Substitutions in a minibinder against a bacterial PqqD family protein

The starting design was an 81-residue minibinder, modelled against one face of a bacterial PqqD family protein. All structures and binding outcomes described here were computed; none was measured experimentally.

Target: MKLRWPLRRRTQGSYVRSSDVSVARHGDRVVLMDLAGEQFYSLDQVAGRIWDLLAEPATPAALAERIAEEFDAPVETIRGDVAECLAGLERDGLVRAR

Starting design: QSNYYRVVEYFENLISEADEEEAKLLKRILNIFKRSYEENRSEEHSSPHYSFLEFLAENEEREEEIFEIMKQLAEQALSKL

This is the structural model for those sequences.
Amino acid sequence: MKLRWPLRRRTQGSYVRSSDVSVARHGDRVVLMDLAGEQFYSLDQVAGRIWDLLAEPATPAALAERIAEEFDAPVETIRGDVAECLAGLERDGLVRAR
Amino acid sequence: QSNYYRVVEYFENLISEADEEEAKLLKRILNIFKRSYEENRSEEHSSPHYSFLEFLAENEEREEEIFEIMKQLAEQALSKL
Repeated sequence: MKLRWPLRRRTQGSYVRSSDVSVARHGDRVVLMDLAGEQFYSLDQVAGRIWDLLAEPATPAALAERIAEEFDAPVETIRGDVAECLAGLERDGLVRAR
Repeated sequence: QSNYYRVVEYFENLISEADEEEAKLLKRILNIFKRSYEENRSEEHSSPHYSFLEFLAENEEREEEIFEIMKQLAEQALSKL
């Protein structure tokens, strides 16, 4: 049981951007275009930073650490926002777990 | 509304000069914009952290931002052909 618990924690996968998504930027605004899904997405500041950090594969924990260095918010809030954002992005096909 | 017509005119001019493959792509992008721009608040995404409808619903101070964003999307899509 204890061995299984640590192993499950260590298998939390990285996320990557979808290869079919295009990006536009103006000022602080990041907009994603998913032609396959026929949708545009305008990212808020946290989601835009997650997207930028996903230029390289990253785990939710690594994303939260980097964002916590940059935003003045409780780390528990940042972890929650990252998890919520990634879940939504994955559900919408904008990122995928690998 | 004038922001809407600026984008439409920009795309229609591009389409008129584009080859078949480029025009098809530009028409897809323009159709998404028209749908999203004209839709109400009923469209929702899986997360509160991103919504194009909210971006469009932001007031007229963002007129240049909308146009520049759509110009970039067109340019980036064409660069991938």

Binder helix 2 lay across target M33, L35 and E38 to F40, while helix 3 covered target A24 to H26, V31, M33 and F40. Between these helices, a loop and short strand of the binder ran alongside target Y41 to D44 and reached the helix bearing G88 to D92. Each variant was compared with the template, the best design up to that point.

1. The predicted outcome of I32L+R62E was a gain in binding. In helix 2, leucine touched the same target residues as isoleucine, E38, Q39 and F40, while binder I29 and S36 gained contact with target L35 and F40, respectively. Position 62 had no steady contact in either form. Leucine may have seated the helix better, but the substitutions were not tested separately. Both were carried forward.

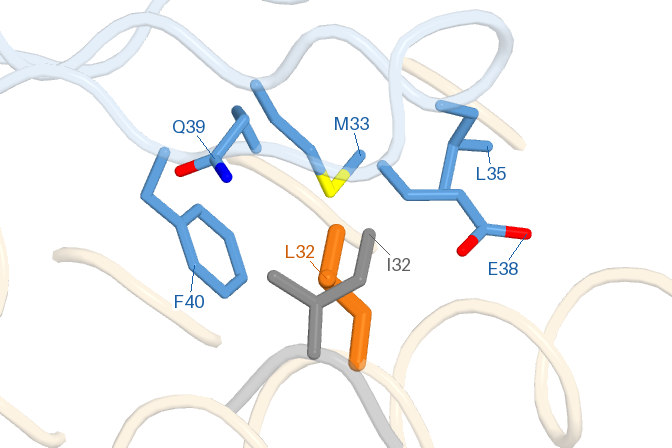
I32L beside target M33, L35 and E38 to F40, with the old side chain gray, the new one orange and target residues blue. Each close-up shows one of several predicted models, with close polar atoms joined by dashes; the description keeps to bonds found in a majority of the models.

2. Following Q72W, computed affinity decreased. In helix 3, glutamine had rested on target A24 and hydrogen-bonded to the R25 backbone. Tryptophan kept the A24 contact but bonded to the V23 backbone instead, and binder Q76 left target S22. A slim polar side chain may suit this stretch of backbone better than a bulky ring. The template was retained.

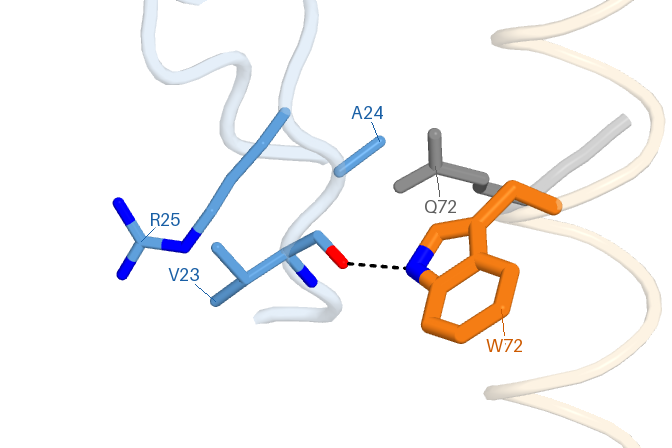
Q72W with target V23, A24 and R25.

3. The modelled interaction of S51V+E65K kept the strength of the template. In the binder strand, valine formed a main-chain hydrogen bond with target S42, which serine had only grazed. In helix 3, lysine lay against target H26 as glutamate had. Binder E58 lost its salt bridge to target R29, so gains and losses may have cancelled. Neither substitution was kept.

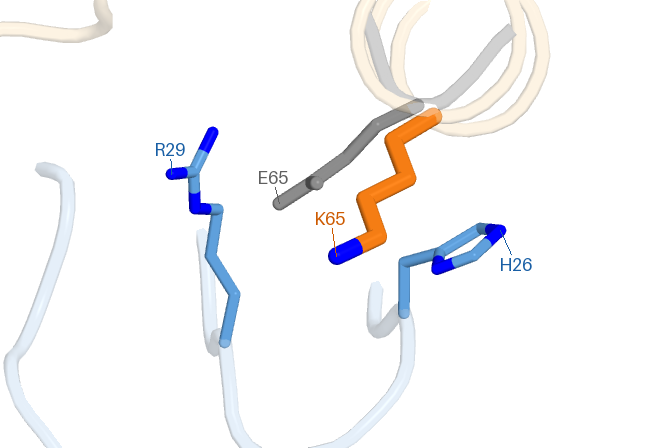
E65K with target H26 and R29.

4. With F52W+E65L, the predicted complex seemed just as tightly bound. Phenylalanine in the binder strand had contacted target V31 and F40, whereas tryptophan lay against Q39 and Y41. Leucine kept the contact with target H26 and added R29. The larger ring was apparently accommodated in a different position, and the template stood.

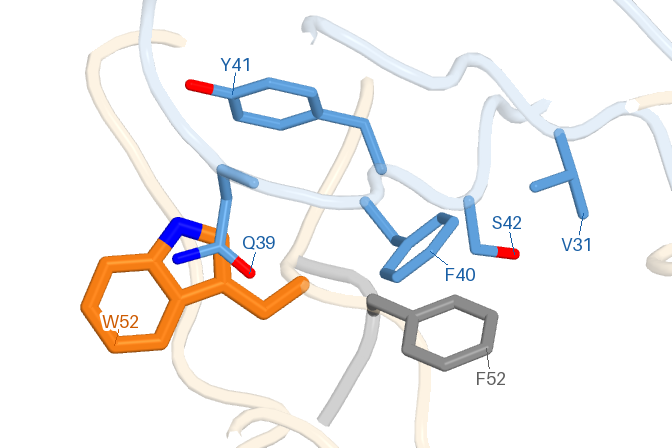
F52W with target V31 and Q39 to S42.

5. When S36I+F52K was introduced, predicted affinity fell sharply. Isoleucine in helix 2 touched target F40, as serine had. Lysine left target V31 and F40 for Q39 and Y41, much as tryptophan had in variant 4, so that move alone did not explain the loss. Replacing an aromatic ring with a charge may have been costly, although S36I could also have contributed. The pair was discarded.

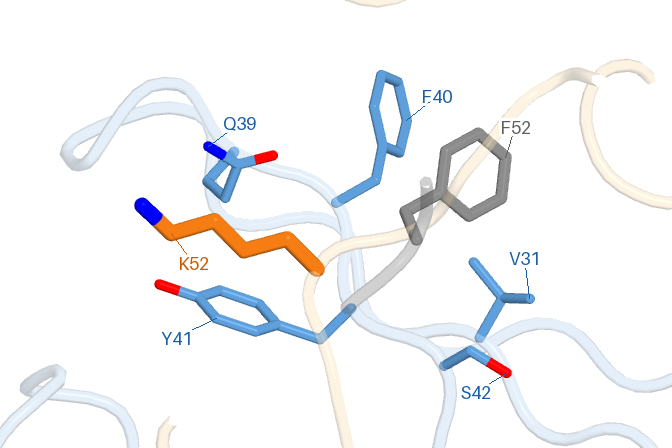
F52K with target V31 and Q39 to S42.

6. Versus the template, E58R+E65D was predicted to be an equally good binder. Arginine at loop position 58 gave up the salt bridge to target R29, but binder E62 formed one instead, possibly compensating. The shorter aspartate stayed against target H26 and added a hydrogen bond to it. The template was unchanged.

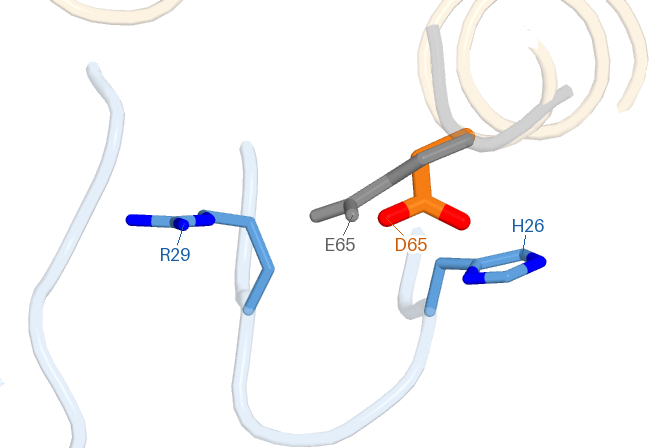
E65D with target H26 and R29.

7. The computed outcome of E58Q+L73Y was no real change in binding. Neutral glutamine lost the salt bridge to target R29. In helix 3, tyrosine preserved leucine's contacts with target S22 to A24, M33 and F40 and hydrogen-bonded to the V31 backbone, while binder K80 lost its links to target D20 and V21. The largely nonpolar patch seemed to have room for a ring, but the pair was not adopted.

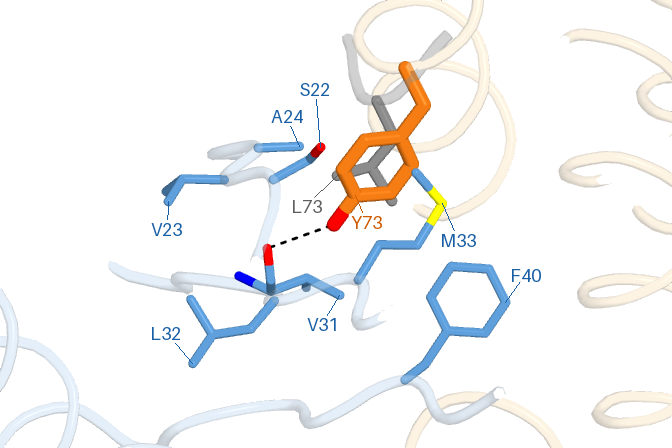
L73Y with target S22 to A24, V31 to M33 and F40.

8. Predicted affinity was maintained following F33M+L73F. Methionine in binder helix 2 touched target F40, as the original ring had. Phenylalanine at 73 extended leucine's footprint to target V31 and L32, but binder Q76 and K80 lost contacts with target S22 and V21, respectively. Extra bulk here again brought no net benefit, and the template remained.

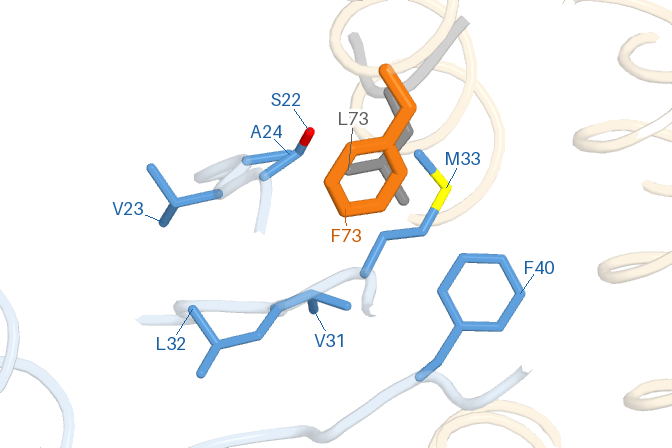
L73F with target S22 to A24, V31 to M33 and F40.

9. The modelled interaction of Q76R lost much of its strength against the template. Glutamine in helix 3 had lain on target S22 and V23 and hydrogen-bonded to the V23 backbone. The longer, charged arginine may not have fitted this close approach, but the variant could not be placed reliably, so its contacts were unknown. Q76 was retained.

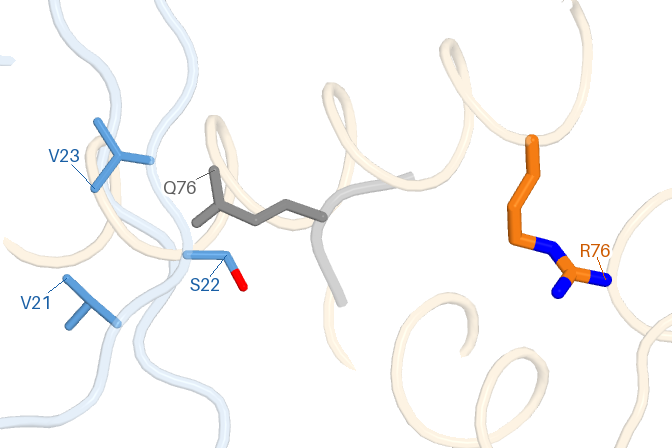
Q76R laid onto the earlier design's pose, with target V21, S22 and V23.

10. With Y50K+A77P, the predicted complex seemed far more loosely bound. Lysine in the binder strand kept tyrosine's main-chain hydrogen bond to target S42. Proline lost alanine's faint contacts with target S22 and M33, and binder K80 released the target V21 backbone. Proline lacks the amide hydrogen that a helix needs and may have distorted helix 3, though removing the tyrosine ring could also have mattered. Both were rejected.

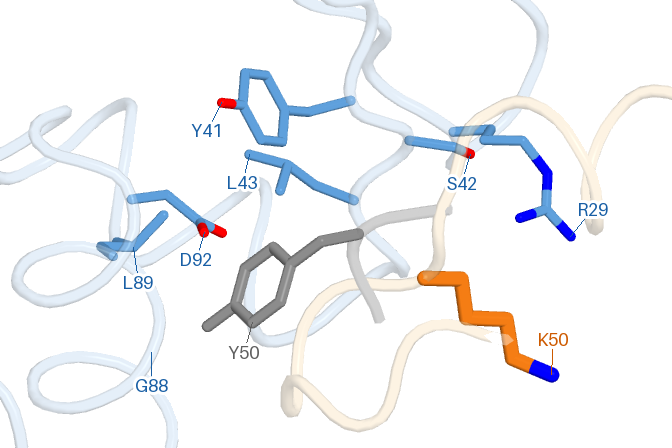
Y50K with target R29, Y41 to L43, G88, L89 and D92.

11. When K80R was introduced, computed affinity held. Near the end of helix 3, arginine preserved the salt bridge to target D20 and exchanged a hydrogen bond to the V21 backbone for one to S22. Either basic residue appeared adequate, and lysine was kept.

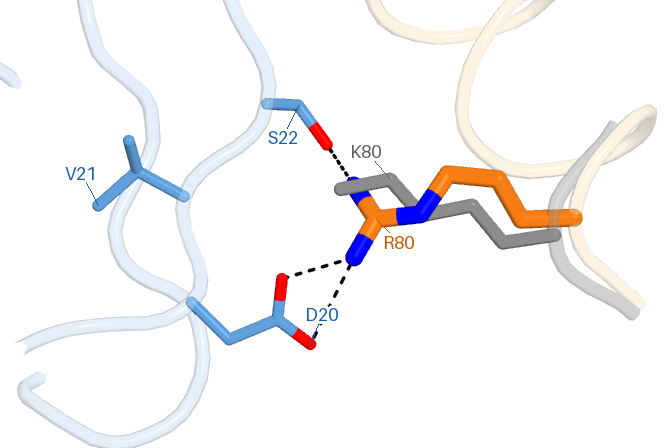
K80R with target D20, V21 and S22.

12. S36R+E68D was predicted to bind about as well as the template. Arginine in helix 2 stayed on target F40 and reached the E38 backbone with a hydrogen bond. Aspartate in helix 3 hydrogen-bonded to target H26, which glutamate had only brushed. Such surface bonds compete with water, which may explain the lack of benefit. Neither substitution was carried forward.

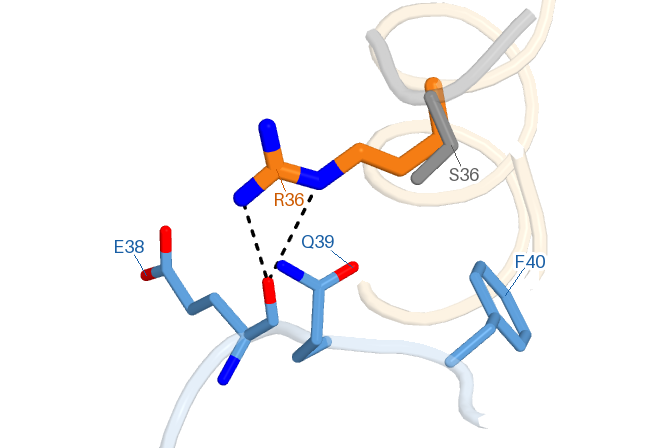
S36R with target E38, Q39 and F40.

13. The predicted outcome of E65R was a gain in binding. Arginine lay against target H26, as glutamate had, and the differences arose elsewhere. Binder H49 gained a main-chain hydrogen bond to target D44 and contact with D81, and binder Y50 regained target Y41, while binder F55 and E58 left target R29. The local contact did not explain the gain, and lysine, paired with S51V, had given none. This variant became the template.

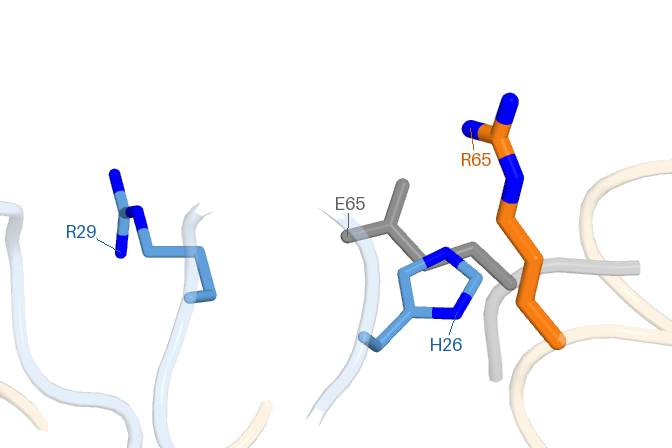
E65R with target H26 and R29.

14. Following L53V, modelled affinity decreased. Just beyond the binder strand, leucine had contacted target V31 and F40 and made a main-chain hydrogen bond with F40. Valine lost the bond and only grazed F40. Its shorter, β-branched side chain probably could not fill this hydrophobic site, and L53 was retained.

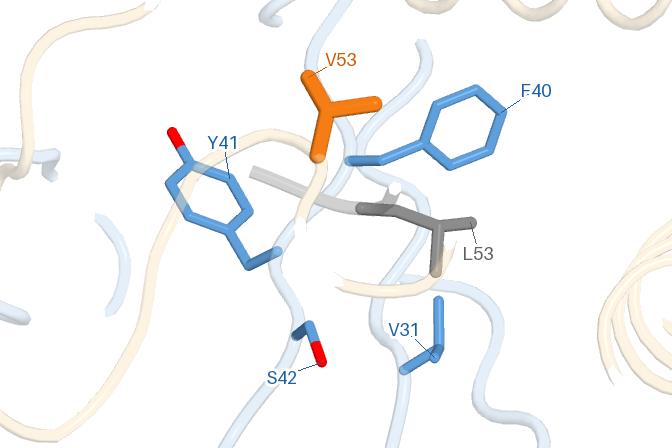
L53V with target V31 and F40 to S42.

15. The computed interaction of S46P+Y50Q lost strength against the template. Proline removed the loop serine's hydrogen bond to target R91. Tyrosine had nestled among target Y41, L43, G88, L89 and D92, hydrogen-bonding to D92 and the G88 and L89 backbone, whereas glutamine made no steady contact. Either loss could have contributed, and the pair was dropped.

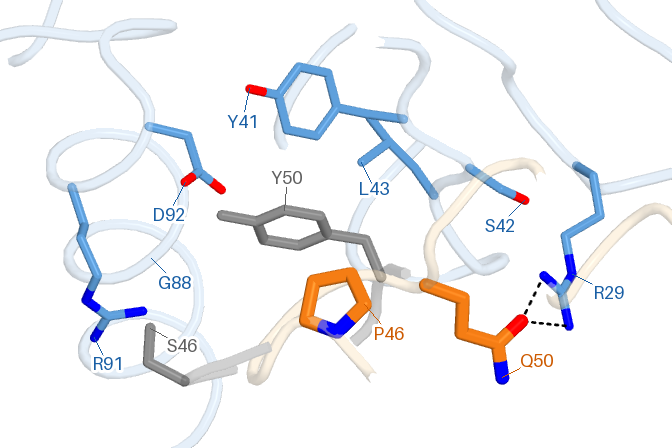
S46P+Y50Q with target R29, Y41 to L43, G88, R91 and D92.

16. With P48S+Y50Q, the predicted complex seemed more loosely bound. Serine lost the loop proline's contact with target E84, and glutamine again replaced none of tyrosine's interactions. The binder shifted, and its H49 lost contacts with target D44, D81 and C85. The shared Y50Q was a plausible cause, though a more flexible loop might also have mattered. The template stood.

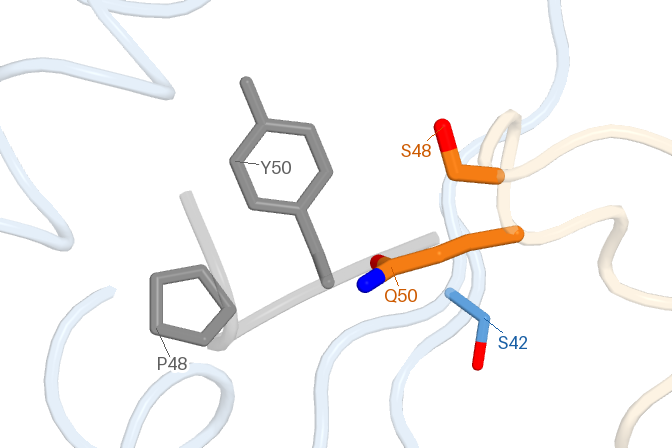
P48S+Y50Q near target S42, with the old binder laid onto the new pose.

17. When Y50Q was introduced alone, predicted affinity fell. Glutamine left the tyrosine site and only brushed target Q39. The binder shifted, and its P48 and H49 lost contacts with target E84, D44 and D81. This substitution was therefore sufficient for a loss, suggesting that a polar group needed the ring's bulk to anchor it between the target's strand and helix. Y50 was kept.

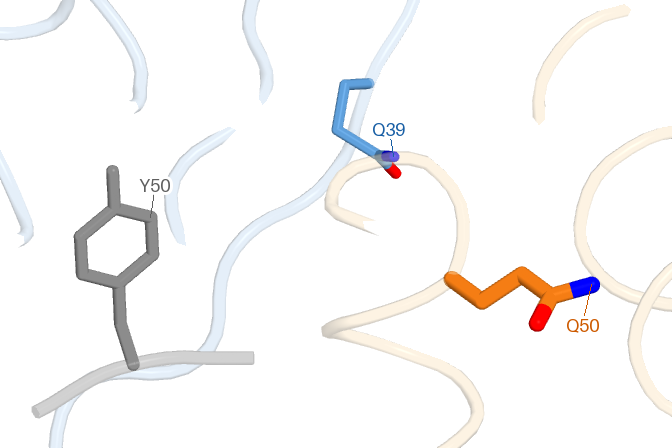
Y50Q near target Q39, with the old binder laid onto the new pose.

18. Versus the template, H49A was predicted to be the weaker binder. The loop histidine had hydrogen-bonded to target D44 through both main chain and side chain and had touched D81 and C85. Alanine made only glancing contacts elsewhere, and binder Y50 lost target Y41 and L43. Histidine thus appeared to help position its neighbor, and it was retained.

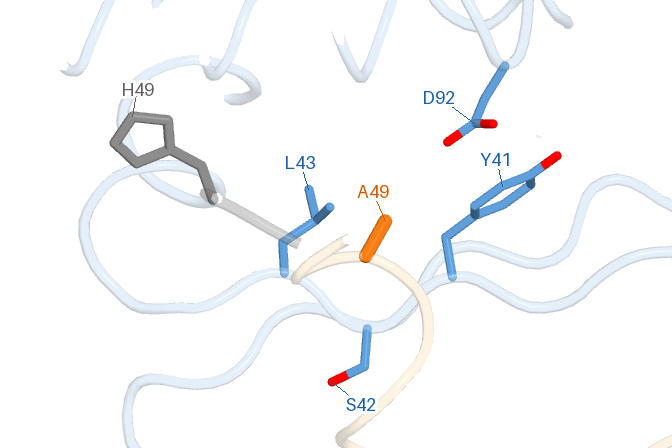
H49A with target Y41 to L43 and D92, the old binder laid onto the new pose.

19. The computed outcome of H45L+Y50Q was a loss of binding. Leucine lost the loop histidine's contact with target Y41, and glutamine only skimmed target R29 and S42. Binder P48 and H49 again lost contacts. Y50Q alone had behaved similarly, so the effect of H45L remained unresolved. Neither was adopted.

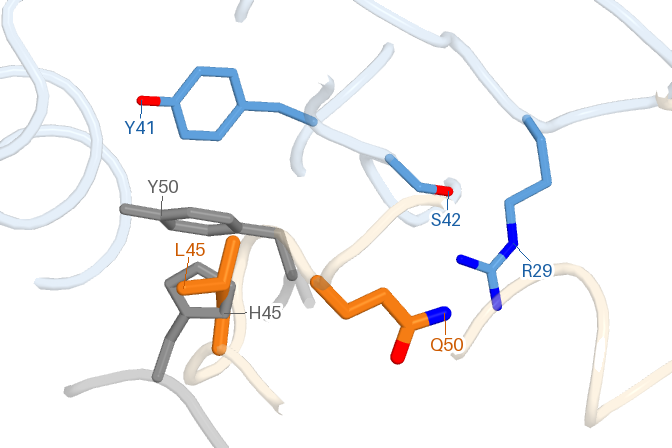
H45L+Y50Q with target R29, Y41 and S42, the old binder laid onto the new pose.

The best design overall was variant 13, carrying I32L+R62E+E65R. It was predicted to bind better than the starting design, and its interface was modelled with confidence.

Final design: QSNYYRVVEYFENLISEADEEEAKLLKRILNLFKRSYEENRSEEHSSPHYSFLEFLAENEEEEERIFEIMKQLAEQALSKL

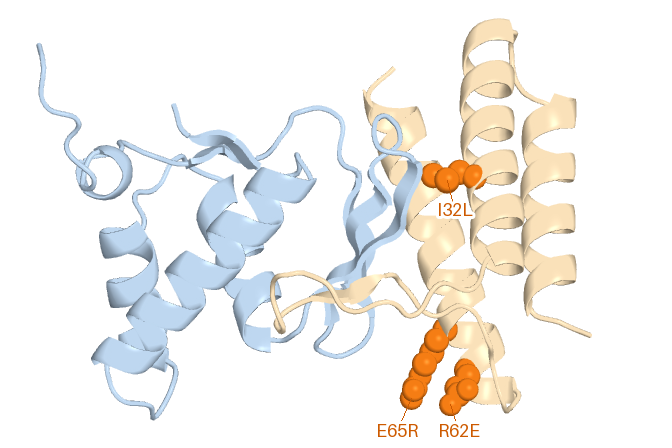
The final complex, with the target pale blue, the binder pale orange and side chains that differ from the start as orange spheres.

Against this target, the predictions favored a hydrophobic center around target V31, M33 and F40, covered by binder L32, L53 and L73. Position 53 needed leucine's reach, whereas 73 also accepted aromatic rings in paired substitutions. Beside this center, they favored a short binder strand paired with the target backbone, a hydrogen-bonding histidine at 49 facing target D44, and a tyrosine at 50 lodged between target Y41, L43 and the G88 to D92 helix. Along helix 3, they favored glutamines at 72 and 76 bonded to the target backbone, either basic residue at 80, and arginine at 65, the last for reasons the contacts left unclear.

The predictions disfavored shrinking binder positions 49, 50 or 53, and placing tryptophan at 72 or arginine at 76. Lysine at 50 or 52 and proline at 77 were also suspect, although each was tested only in a pair. Extra surface hydrogen bonds brought no evident benefit, and the salt bridge to target R29 appeared dispensable.